Supplementary note: sequential mutation of an antibody Fv against a bacterial GNAT-family acetyltransferase

The target was a GNAT-family acetyltransferase protein from bacteria, and the sequence used may be only one domain of it: MITYRSEKEIDLEVFVDLYRRSTLGERRPVDDLSTMAAMLRHSDVLITAWDGDLLVGLARSLTDYAYVAYLADLAVDAAYQRRGIGRELVRLTRAALAPSCHPHPAGSPESQ
The starting binder was an antibody Fv, given as its heavy and light variable domains: VH: EVKLVESGGGLVQPGGSLKLSCATSGFTFSNDAMYWVRQNSEKRLEWVAFISHDGSEKFYADIVKGRFTISRDNAKNTLYLQMSRLKSEDTAMYYCTRGDRSKYFGPYGQGPMDDWGQGTLVTVSA VL: DIQMTQTTSSLSASLGDRVTISCRASQDISEYLNWYQQKPDGTVKLLIFYTIILNSGVPSRFSGSGSGTDYSLTISNLEQEDIATYFCQQGYSKPLTFGGGTKLEIL

Folding the sequences together gives this model.
Amino acid sequence: MITYRSEKEIDLEVFVDLYRRSTLGERRPVDDLSTMAAMLRHSDVLITAWDGDLLVGLARSLTDYAYVAYLADLAVDAAYQRRGIGRELVRLTRAALAPSCHPHPAGSPESQ
Amino acid sequence: EVKLVESGGGLVQPGGSLKLSCATSGFTFSNDAMYWVRQNSEKRLEWVAFISHDGSEKFYADIVKGRFTISRDNAKNTLYLQMSRLKSEDTAMYYCTRGDRSKYFGPYGQGPMDDWGQGTLVTVSA
Amino acid sequence: DIQMTQTTSSLSASLGDRVTISCRASQDISEYLNWYQQKPDGTVKLLIFYTIILNSGVPSRFSGSGSGTDYSLTISNLEQEDIATYFCQQGYSKPLTFGGGTKLEIL
């Protein structure tokens, strides 16, 4: 059973380990711990997915809390792909943003 | 550690006035929306008022509109509720609650009430 | 106004049990549904928001589900500390409204 959490802080080692287990590990500086720590620290909306105590997914977003939001990272453990975890993380992230936020140029905040 | 401490409750006669305060610490107060929620003697919870992080938007339950004013002082990390023309049905425990800006899970900019104070009791009795 | 109904006002269960608390909205609230725990001393905590998201620090034995008008809070492997009253609350439209609460007692 996959559970979802809203996080303010997670252990850096747990954070980095998920990136290494996901396809994002090839495209993010996972061996540069100071950069990874900065990425985590500056995450404005962080939704995480768990299988028991194992972190299996996350969506990390940056926002001004008013007008724009950017989904910077969507990481899902490679062994957990194709279970809808990524889609659910995106859905929860969109719901977490202020109604006026534009998640990308094609998006619209006008109705809920 | 997030702390919300309400004060200013007490016994007041119908038609009277009372000002509640909520002192906050452990988070950046000026980033977050705030709520007042009350609980009557039958244990029913009722939302009373909302104020945005900068005070620019305020919303009230219809039953208190025109009688209650929510306000905040971001320099003092304090939320207020000015209550006027009090009625017996306003008797309740009044809770200060925090709306964390990362949890805007409502179509009108409202989110869950993330942290709650211990409450302050207001009794309106002849 | 959207009315939130918790039909069961009181519930008794044993340690280790699995219990489910129901909440029904008078109209579709599109999963804008939150759950709160109020301990006997009056302390209130957010457990779950947006139907399924566990708030930070909430044990994984708590889970939420539902859609449309019908929502549930499930507590697996009940512990003594779970003695509380549980309230649902819709965040879909103003005024924000709460269910009447379900008091959980453990024998």

Residues were numbered sequentially along each chain shown, not by an antibody numbering scheme. Enzymes of this family typically transfer an acetyl group from acetyl-CoA to a substrate.

All structures and outcomes here were computed, not measured: each shift in binding is a structure prediction model's judgement of the interface, and whether any of these antibodies binds in reality is unknown.

In the starting model, the antibody sat on a mostly nonpolar surface with charged residues around it. The target contributed strand residues Y4, R5 and S6, helix residues R91, L92, A95 and A96, and loop residues Y65 and A98. The heavy chain approached through its third CDR loop (CDR-H3), where R101 lay against target Y65, F105 covered A95 and A96, and Y104 touched A98 and shared a backbone-to-backbone hydrogen bond with A96. In the light chain, E31 formed a salt bridge with target R91, Y50 hydrogen-bonded to R91 and rested on L92 and A95, and I52 and I53 covered L92. Light L54 ran alongside the strand, with backbone hydrogen bonds to Y4 and S6. Each candidate below was built on the best design so far, called the reference, and compared with it.

Candidate 1 carried Y to F at position 108 of the heavy chain, in CDR-H3. Predicted binding stayed about level, and the reference was kept. Y108 had only grazed target P99, and F108 did the same. The two side chains differ by one hydroxyl group, which had no modelled partner on the target, so its loss probably cost little.

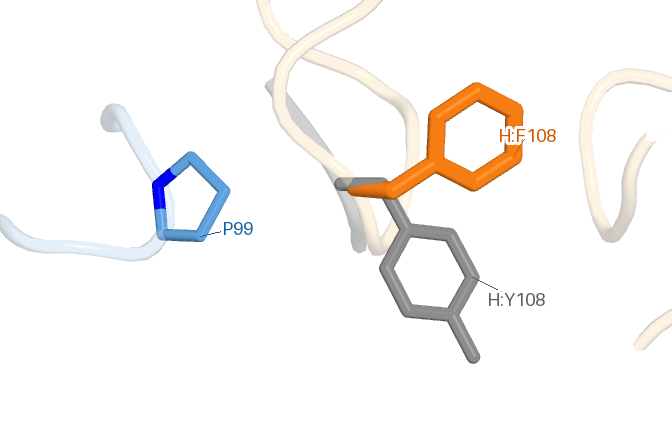
Heavy Y108F near target P99, with the old side chain in gray, the new one in orange and the target's residues in blue. Here and below, any dashes link polar atoms that lie close in one sampled model; some don't hold up in repeat predictions, and the text doesn't count them.

Candidate 2 combined S to T at heavy position 102 with F to L at light position 49. The pair was predicted to gain affinity for the target, and it became the new reference. Heavy S102 had sat close to target K8, D44, V45, Y65 and A96 without a firm contact, whereas T102 hydrogen-bonded to K8. Light F49, a framework residue, had rested on target S6, and L49 only skimmed it. Heavy Y104 also reached P99. The new polar contact with K8 may have helped, but the two mutations were not separated.

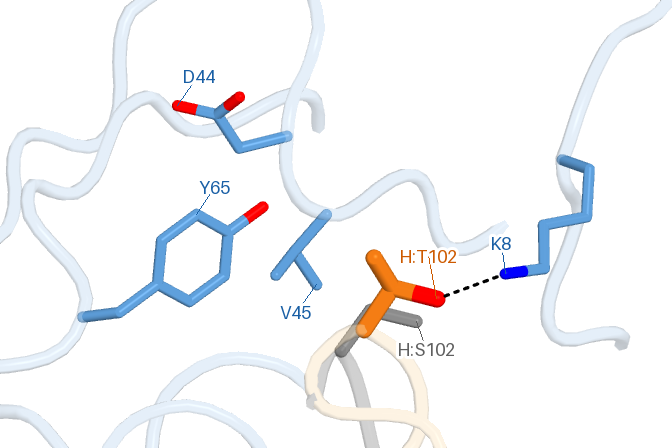
Heavy S102T beside target K8, D44, V45 and Y65.

Candidate 3 changed two neighbors in CDR-H3, R to D at position 101 and T to E at position 102. The model expected this binder to attach far less firmly, and the reference stood. R101 had lain against target Y65, and T102 had hydrogen-bonded to K8. The variant could not be placed reliably, so its contacts cannot be read. One possible reason is that aspartate is too short to cover Y65 as arginine did.

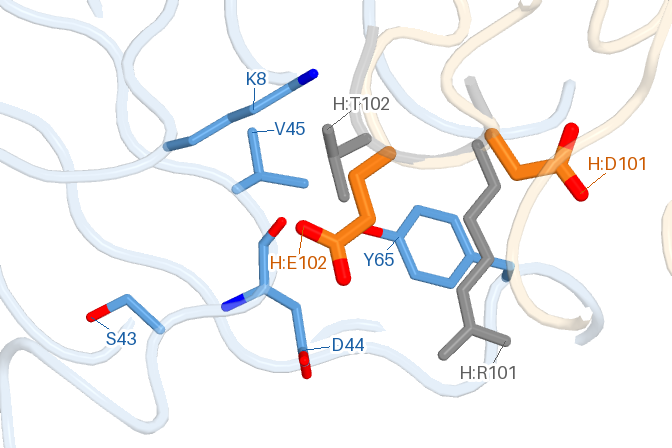
Heavy R101D and T102E near target K8, S43, D44, V45 and Y65.

Candidate 4 carried T to H at heavy position 102, F to W at heavy position 105 and I to V at light position 52. Predicted binding declined, and the reference was retained. The antibody shifted on the target. H102 gave up the bond to K8 but lay against D44 and Y65 and hydrogen-bonded to Y65. W105 lost the cover F105 had given A95 and A96, keeping only a hydrogen bond from its own backbone to S100. Light V52 still touched L92. The tryptophan's missing nonpolar contacts may account for part of the decline.

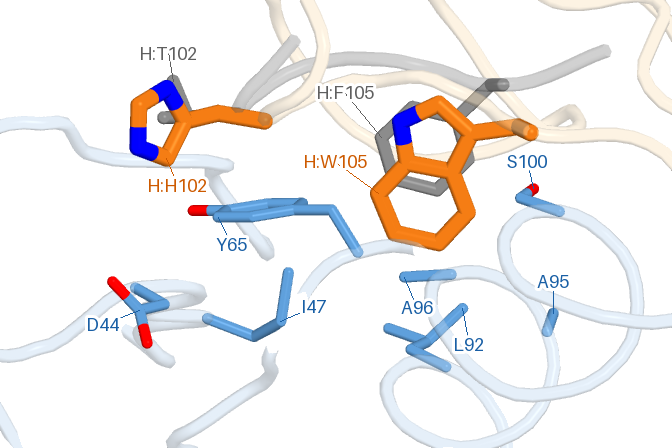
Heavy T102H and F105W near target D44, I47, Y65, L92, A95, A96 and S100.

Candidate 5 carried T to H at position 102, Y to P at position 104 and F to W at position 105, all in the heavy chain. It was predicted to gain a great deal of affinity, and it became the reference. H102 now rested on target K8 and hydrogen-bonded to the backbone of D44. P104 traded Y104's contact with P99 for V45 and A96. W105 spread over S6, V45, I47, A95 and A96, and its side chain hydrogen-bonded to the backbone of L92. In the light chain, Y32 bonded to the backbone of A95. The broad, aromatic tryptophan suits this largely nonpolar patch, which plausibly contributed. Candidate 4 had the same H102 and W105, but it kept Y104 and also altered light I52, so the difference cannot be assigned to P104 alone.

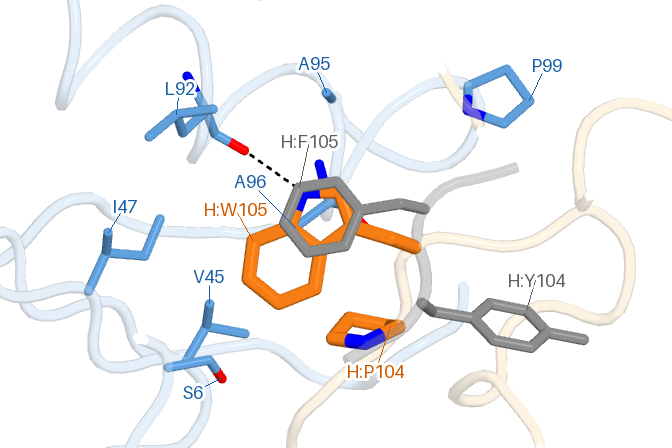
Heavy Y104P and F105W near target S6, V45, I47, L92, A95, A96 and P99.

Candidate 6 paired K to T at heavy position 103 with I to W at light position 53. With both in place, predicted binding fell sharply, and the reference was unchanged. Heavy K103 had come near target S6 without a real contact, while light I53 had filled a spot against R5, S6 and L92. No trustworthy placement emerged for the variant. Tryptophan's much larger ring system may not fit where isoleucine sat, although the mutation at 103 could also have contributed.

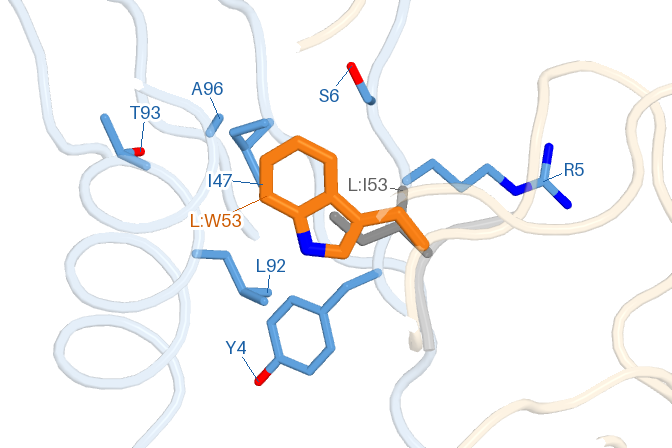
Light I53W near target Y4, R5, S6, I47, L92, T93 and A96.

Candidate 7 carried a single mutation, P to E at position 107 of the heavy chain. The model gave it higher affinity than the reference, which it replaced. P107 had no lasting contact with the target, and E107 merely approached S100 and C101. The clearer changes were in the same loop: R101 formed a salt bridge with target D44 and a backbone hydrogen bond to Y65, and H102 also rested on D44. The gain may therefore have come indirectly, through these neighbors.

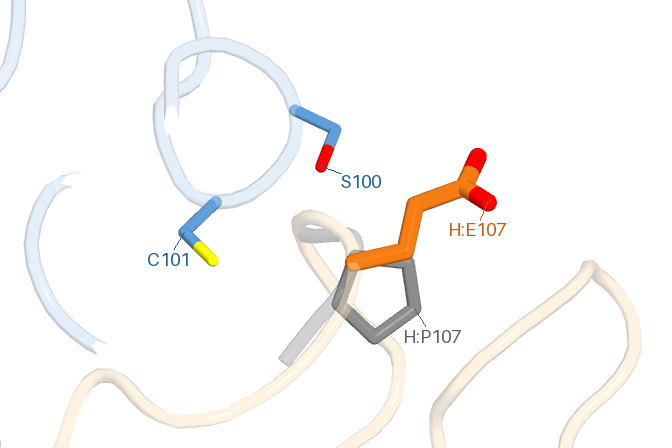
Heavy P107E near target S100 and C101.

Candidate 8 combined P to D at heavy position 104 with I to V at position 53 and S to R at position 56 of the light chain. This binder was expected to hold the target much less firmly, and the reference stayed in place. P104 had covered V45 and A96, I53 had covered R5, S6 and L92, and S56 had only neared S6 and E7. The model offered no dependable arrangement for the three replacements. A charged aspartate is a poor match for nonpolar V45 and A96, which may be one factor among the three.

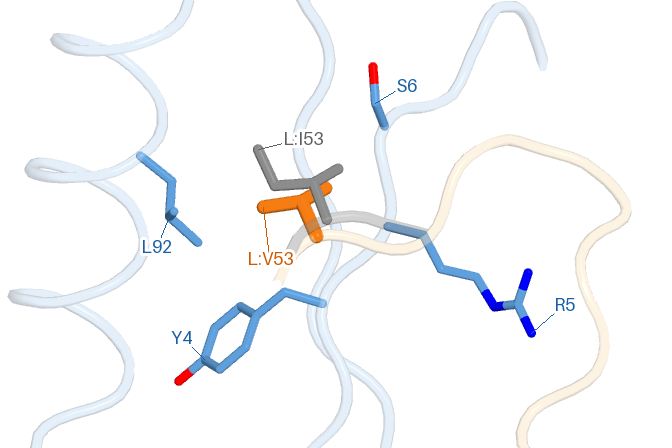
Light I53V near target Y4, R5, S6 and L92.

Candidate 9 changed only heavy position 101, from R to S. Predicted binding dropped by a large margin, and the reference was kept. R101 had paired with target D44 through opposite charges and lain against Y65. S101 retained only the backbone hydrogen bond to Y65. Light Y32 also lost its contact with C101. Serine is short and uncharged, so it could replace neither side-chain contact, which probably explains much of the loss.

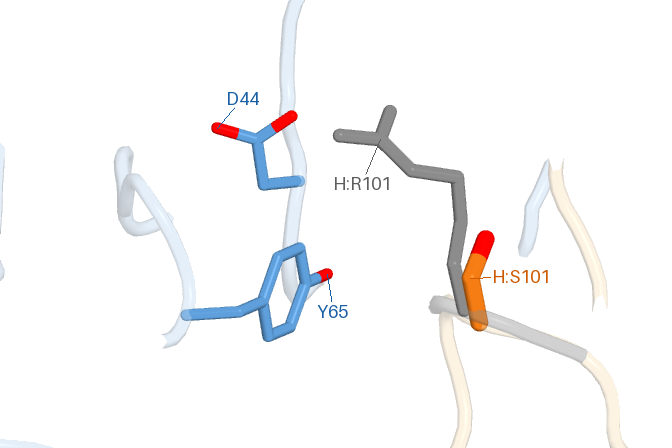
Heavy R101S near target D44 and Y65.

Candidate 10 carried E to R at heavy position 57, I to F at light position 53 and S to F at light position 56. It was predicted to lose much of its affinity, and the reference remained. E57, in the second heavy-chain CDR, had come close to target P103, and S56 to S6 and E7, both without firm contact. I53 had been the substantial contact of the three, against R5, S6 and L92. The variant's position was too uncertain to interpret. Phenylalanine's flat ring may fill the place of branched isoleucine poorly, but the mutations were not tested apart.

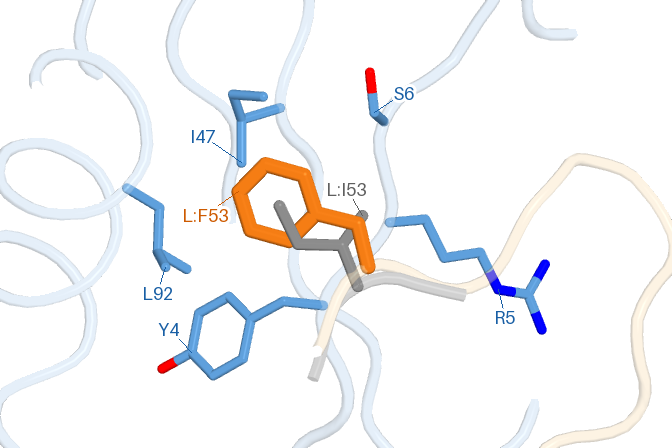
Light I53F near target Y4, R5, S6, I47 and L92.

Candidate 11 joined G to W at heavy position 106 with Y to Q at light position 32. The model predicted a far weaker hold on the target, and the reference was not replaced. G106 had passed close to S100 and C101, while light Y32 had hydrogen-bonded to the backbone of A95 and touched C101. The variant had no reliable pose. The bulk of tryptophan where glycine has no side chain may have been hard to accommodate, though the loss of Y32 is an equally open explanation.

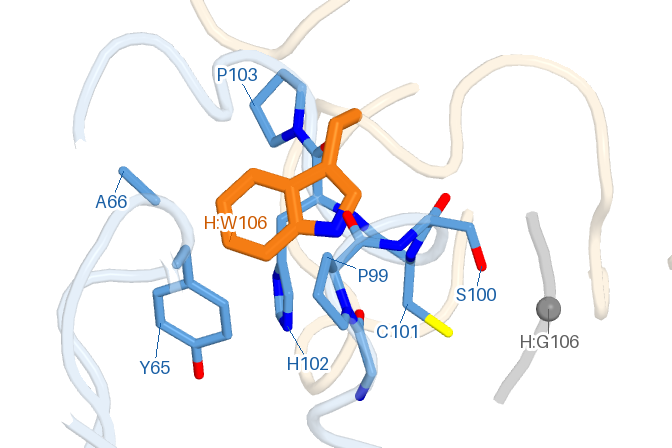
Heavy G106W, laid onto the earlier design's pose, near target residues Y65, A66 and A98 to P103.

Candidate 12 placed arginine at two sites, P to R at heavy position 104 and I to R at light position 52. Predicted binding became much weaker, and the reference was retained. The pose moved. R104 left V45 and A96 and only approached S100. Light R52 gave up L92 for a salt bridge with target E88, but it also sat near R91, which has the same charge. Heavy R101 lost its contacts with D44 and its backbone bond to Y65. The new salt bridge apparently did not make up for these losses.

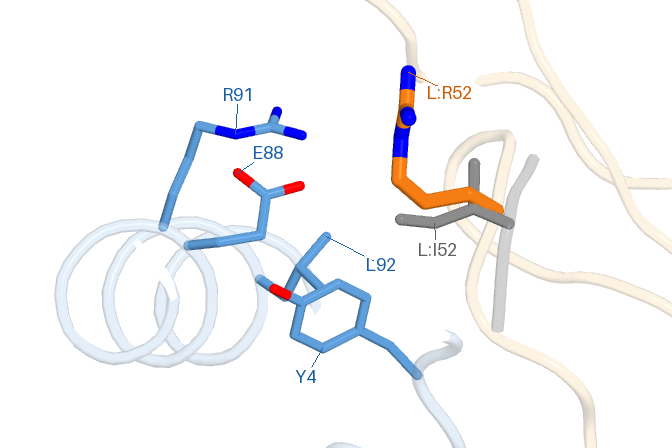
Light I52R near target Y4, E88, R91 and L92.

Candidate 13 carried L to W at position 54 and N to D at position 55, both in the second light-chain CDR. It was expected to bind far less firmly than the reference, which was kept. W54 preserved the backbone hydrogen bonds to Y4 and S6 and the contact with R5, and it added T3. D55, like N55, stayed only near R5 and S6. Farther away, heavy Y108 lost P103 and light Y32 lost C101. These modest changes do not explain so large a fall.

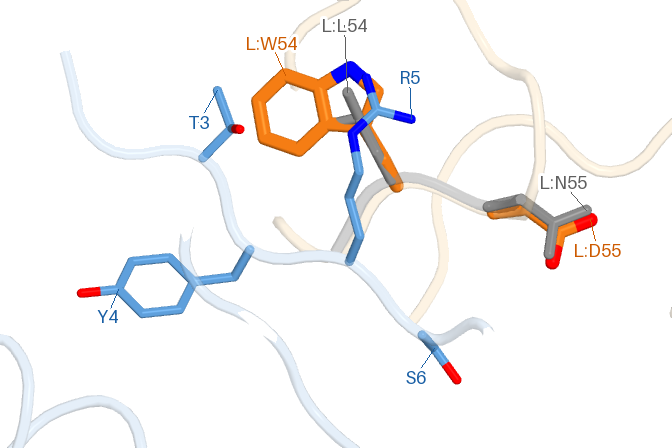
Light L54W and N55D near target T3, Y4, R5 and S6.

Candidate 14 carried W to F at position 105 and Y to F at position 108 of the heavy chain. Predicted binding declined, and the reference held its place. F105 still covered I47, A95 and A96 but lost S6, V45 and the hydrogen bond to the backbone of L92. By this stage Y108 had shared backbone hydrogen bonds with S100 and rested on H102 and P103. F108 kept only a glancing approach to P99. Phenylalanine is smaller than tryptophan and lacks its polar N–H group, which fits the reduced contact at 105, but the share due to each mutation is unknown.

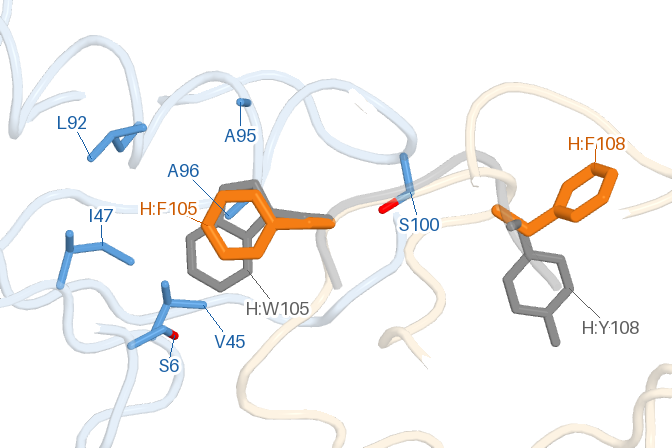
Heavy W105F and Y108F near target S6, V45, I47, L92, A95, A96 and S100.

Candidate 15 combined G to P at heavy position 106 with N to D at light position 55. It was predicted to lose affinity heavily, and the reference did not change. The antibody settled differently: H102 left K8 for a hydrogen bond with Y65, P104 lost V45, and W105 lost S6. Heavy D100 gained a salt bridge with K8. P106 itself only neared A98, and D55 behaved much as N55 had. Proline is more rigid than glycine and may have constrained the loop.

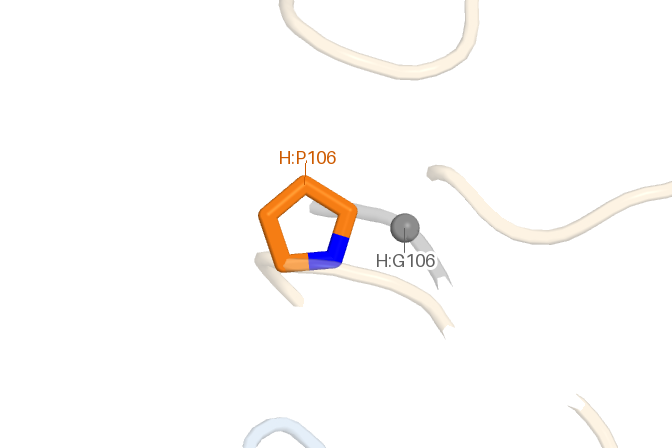
Heavy G106P, with the old binder laid onto the new pose.

Candidate 16 carried two light-chain mutations, Y to G at position 32 and N to D at position 55. The model expected much weaker attachment, and the reference was kept. G32 had no lasting contact, so the hydrogen bond to the backbone of A95 and the contact with C101 both disappeared. Heavy R101 also lost its salt bridge with D44, while heavy D100 gained one with K8. D55 again stayed only near R5 and S6. Glycine has no side chain to replace the tyrosine's contacts, a likely contributor.

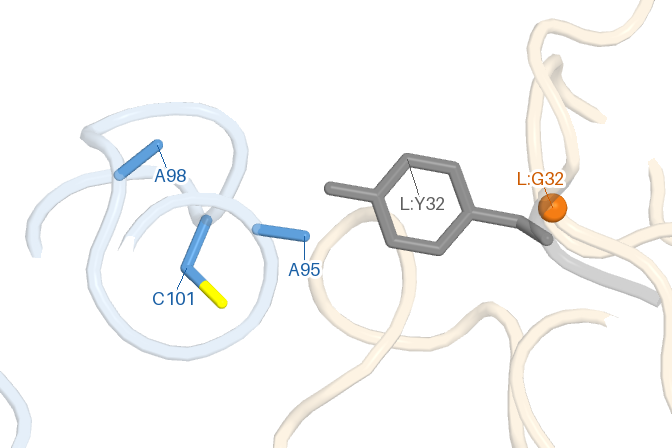
Light Y32G near target A95, A98 and C101.

Candidate 17 carried G to S at position 106 and Y to R at position 108 of the heavy chain. Predicted affinity fell, and the reference stood. S106 had no steady contact. R108 hydrogen-bonded to S100 and to the backbone of A96 and A98, and it lay against P99 and S100. Elsewhere, however, H102 lost its bond to the backbone of D44, and W105 lost S6 and V45. The new polar contacts may not have offset the weakened nonpolar contact around W105.

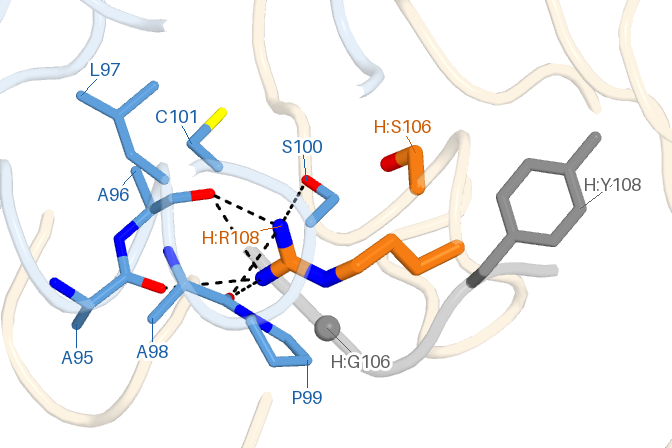
Heavy G106S and Y108R near target residues A95 to C101.

The best design overall was therefore candidate 7, predicted to bind far better than the starting antibody. It differed from the start by S102H, Y104P, F105W and P107E in the heavy chain and F49L in the light chain: VH: EVKLVESGGGLVQPGGSLKLSCATSGFTFSNDAMYWVRQNSEKRLEWVAFISHDGSEKFYADIVKGRFTISRDNAKNTLYLQMSRLKSEDTAMYYCTRGDRHKPWGEYGQGPMDDWGQGTLVTVSA VL: DIQMTQTTSSLSASLGDRVTISCRASQDISEYLNWYQQKPDGTVKLLILYTIILNSGVPSRFSGSGSGTDYSLTISNLEQEDIATYFCQQGYSKPLTFGGGTKLEIL

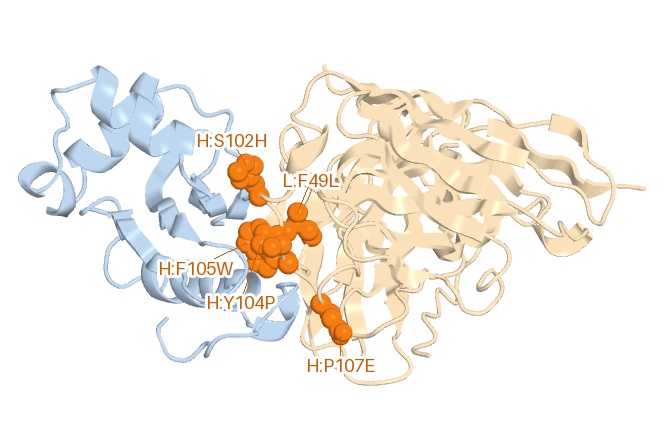
The whole complex, with the target in pale blue, the binder in pale orange and the side chains that differ from the start as orange spheres.

Taken together, the predictions favor a binder that covers the target's nonpolar patch with CDR-H3 and meets the charges at its edge. Heavy position 101 has the clearest support: arginine reaches D44 and Y65, and serine alone was costly. At 105 they favor a broad aromatic side chain over V45, I47, A95 and A96. Tryptophan did this in the best design, but not in candidate 4, so its value depends on the surrounding loop. Compact, uncharged proline suited 104 in that setting, while aspartate and arginine appeared only in candidates that fell. Position 102 accepted serine, threonine and histidine in successive references, all able to make polar contacts near K8 and D44. Glutamate at 107 helped without much contact of its own.

Other positions carry more doubt, because their mutations were mostly tested in company. Glycine at heavy 106 is favored over tryptophan, proline or serine. Tyrosine at heavy 108 could become phenylalanine at no predicted cost early on, but later replacements accompanied declines. In the light chain, the predictions favor tyrosine at 32 for A95 and C101, and isoleucine at 52 and 53 against L92, with 53 also meeting R5 and S6. Leucine at 54 is favored too, though its contacts do not show why. Light E31, which pairs with target R91, was never varied. What to avoid, on this evidence, is charge facing the nonpolar patch, loss of the arginine at 101, and changes of size or shape at light position 53.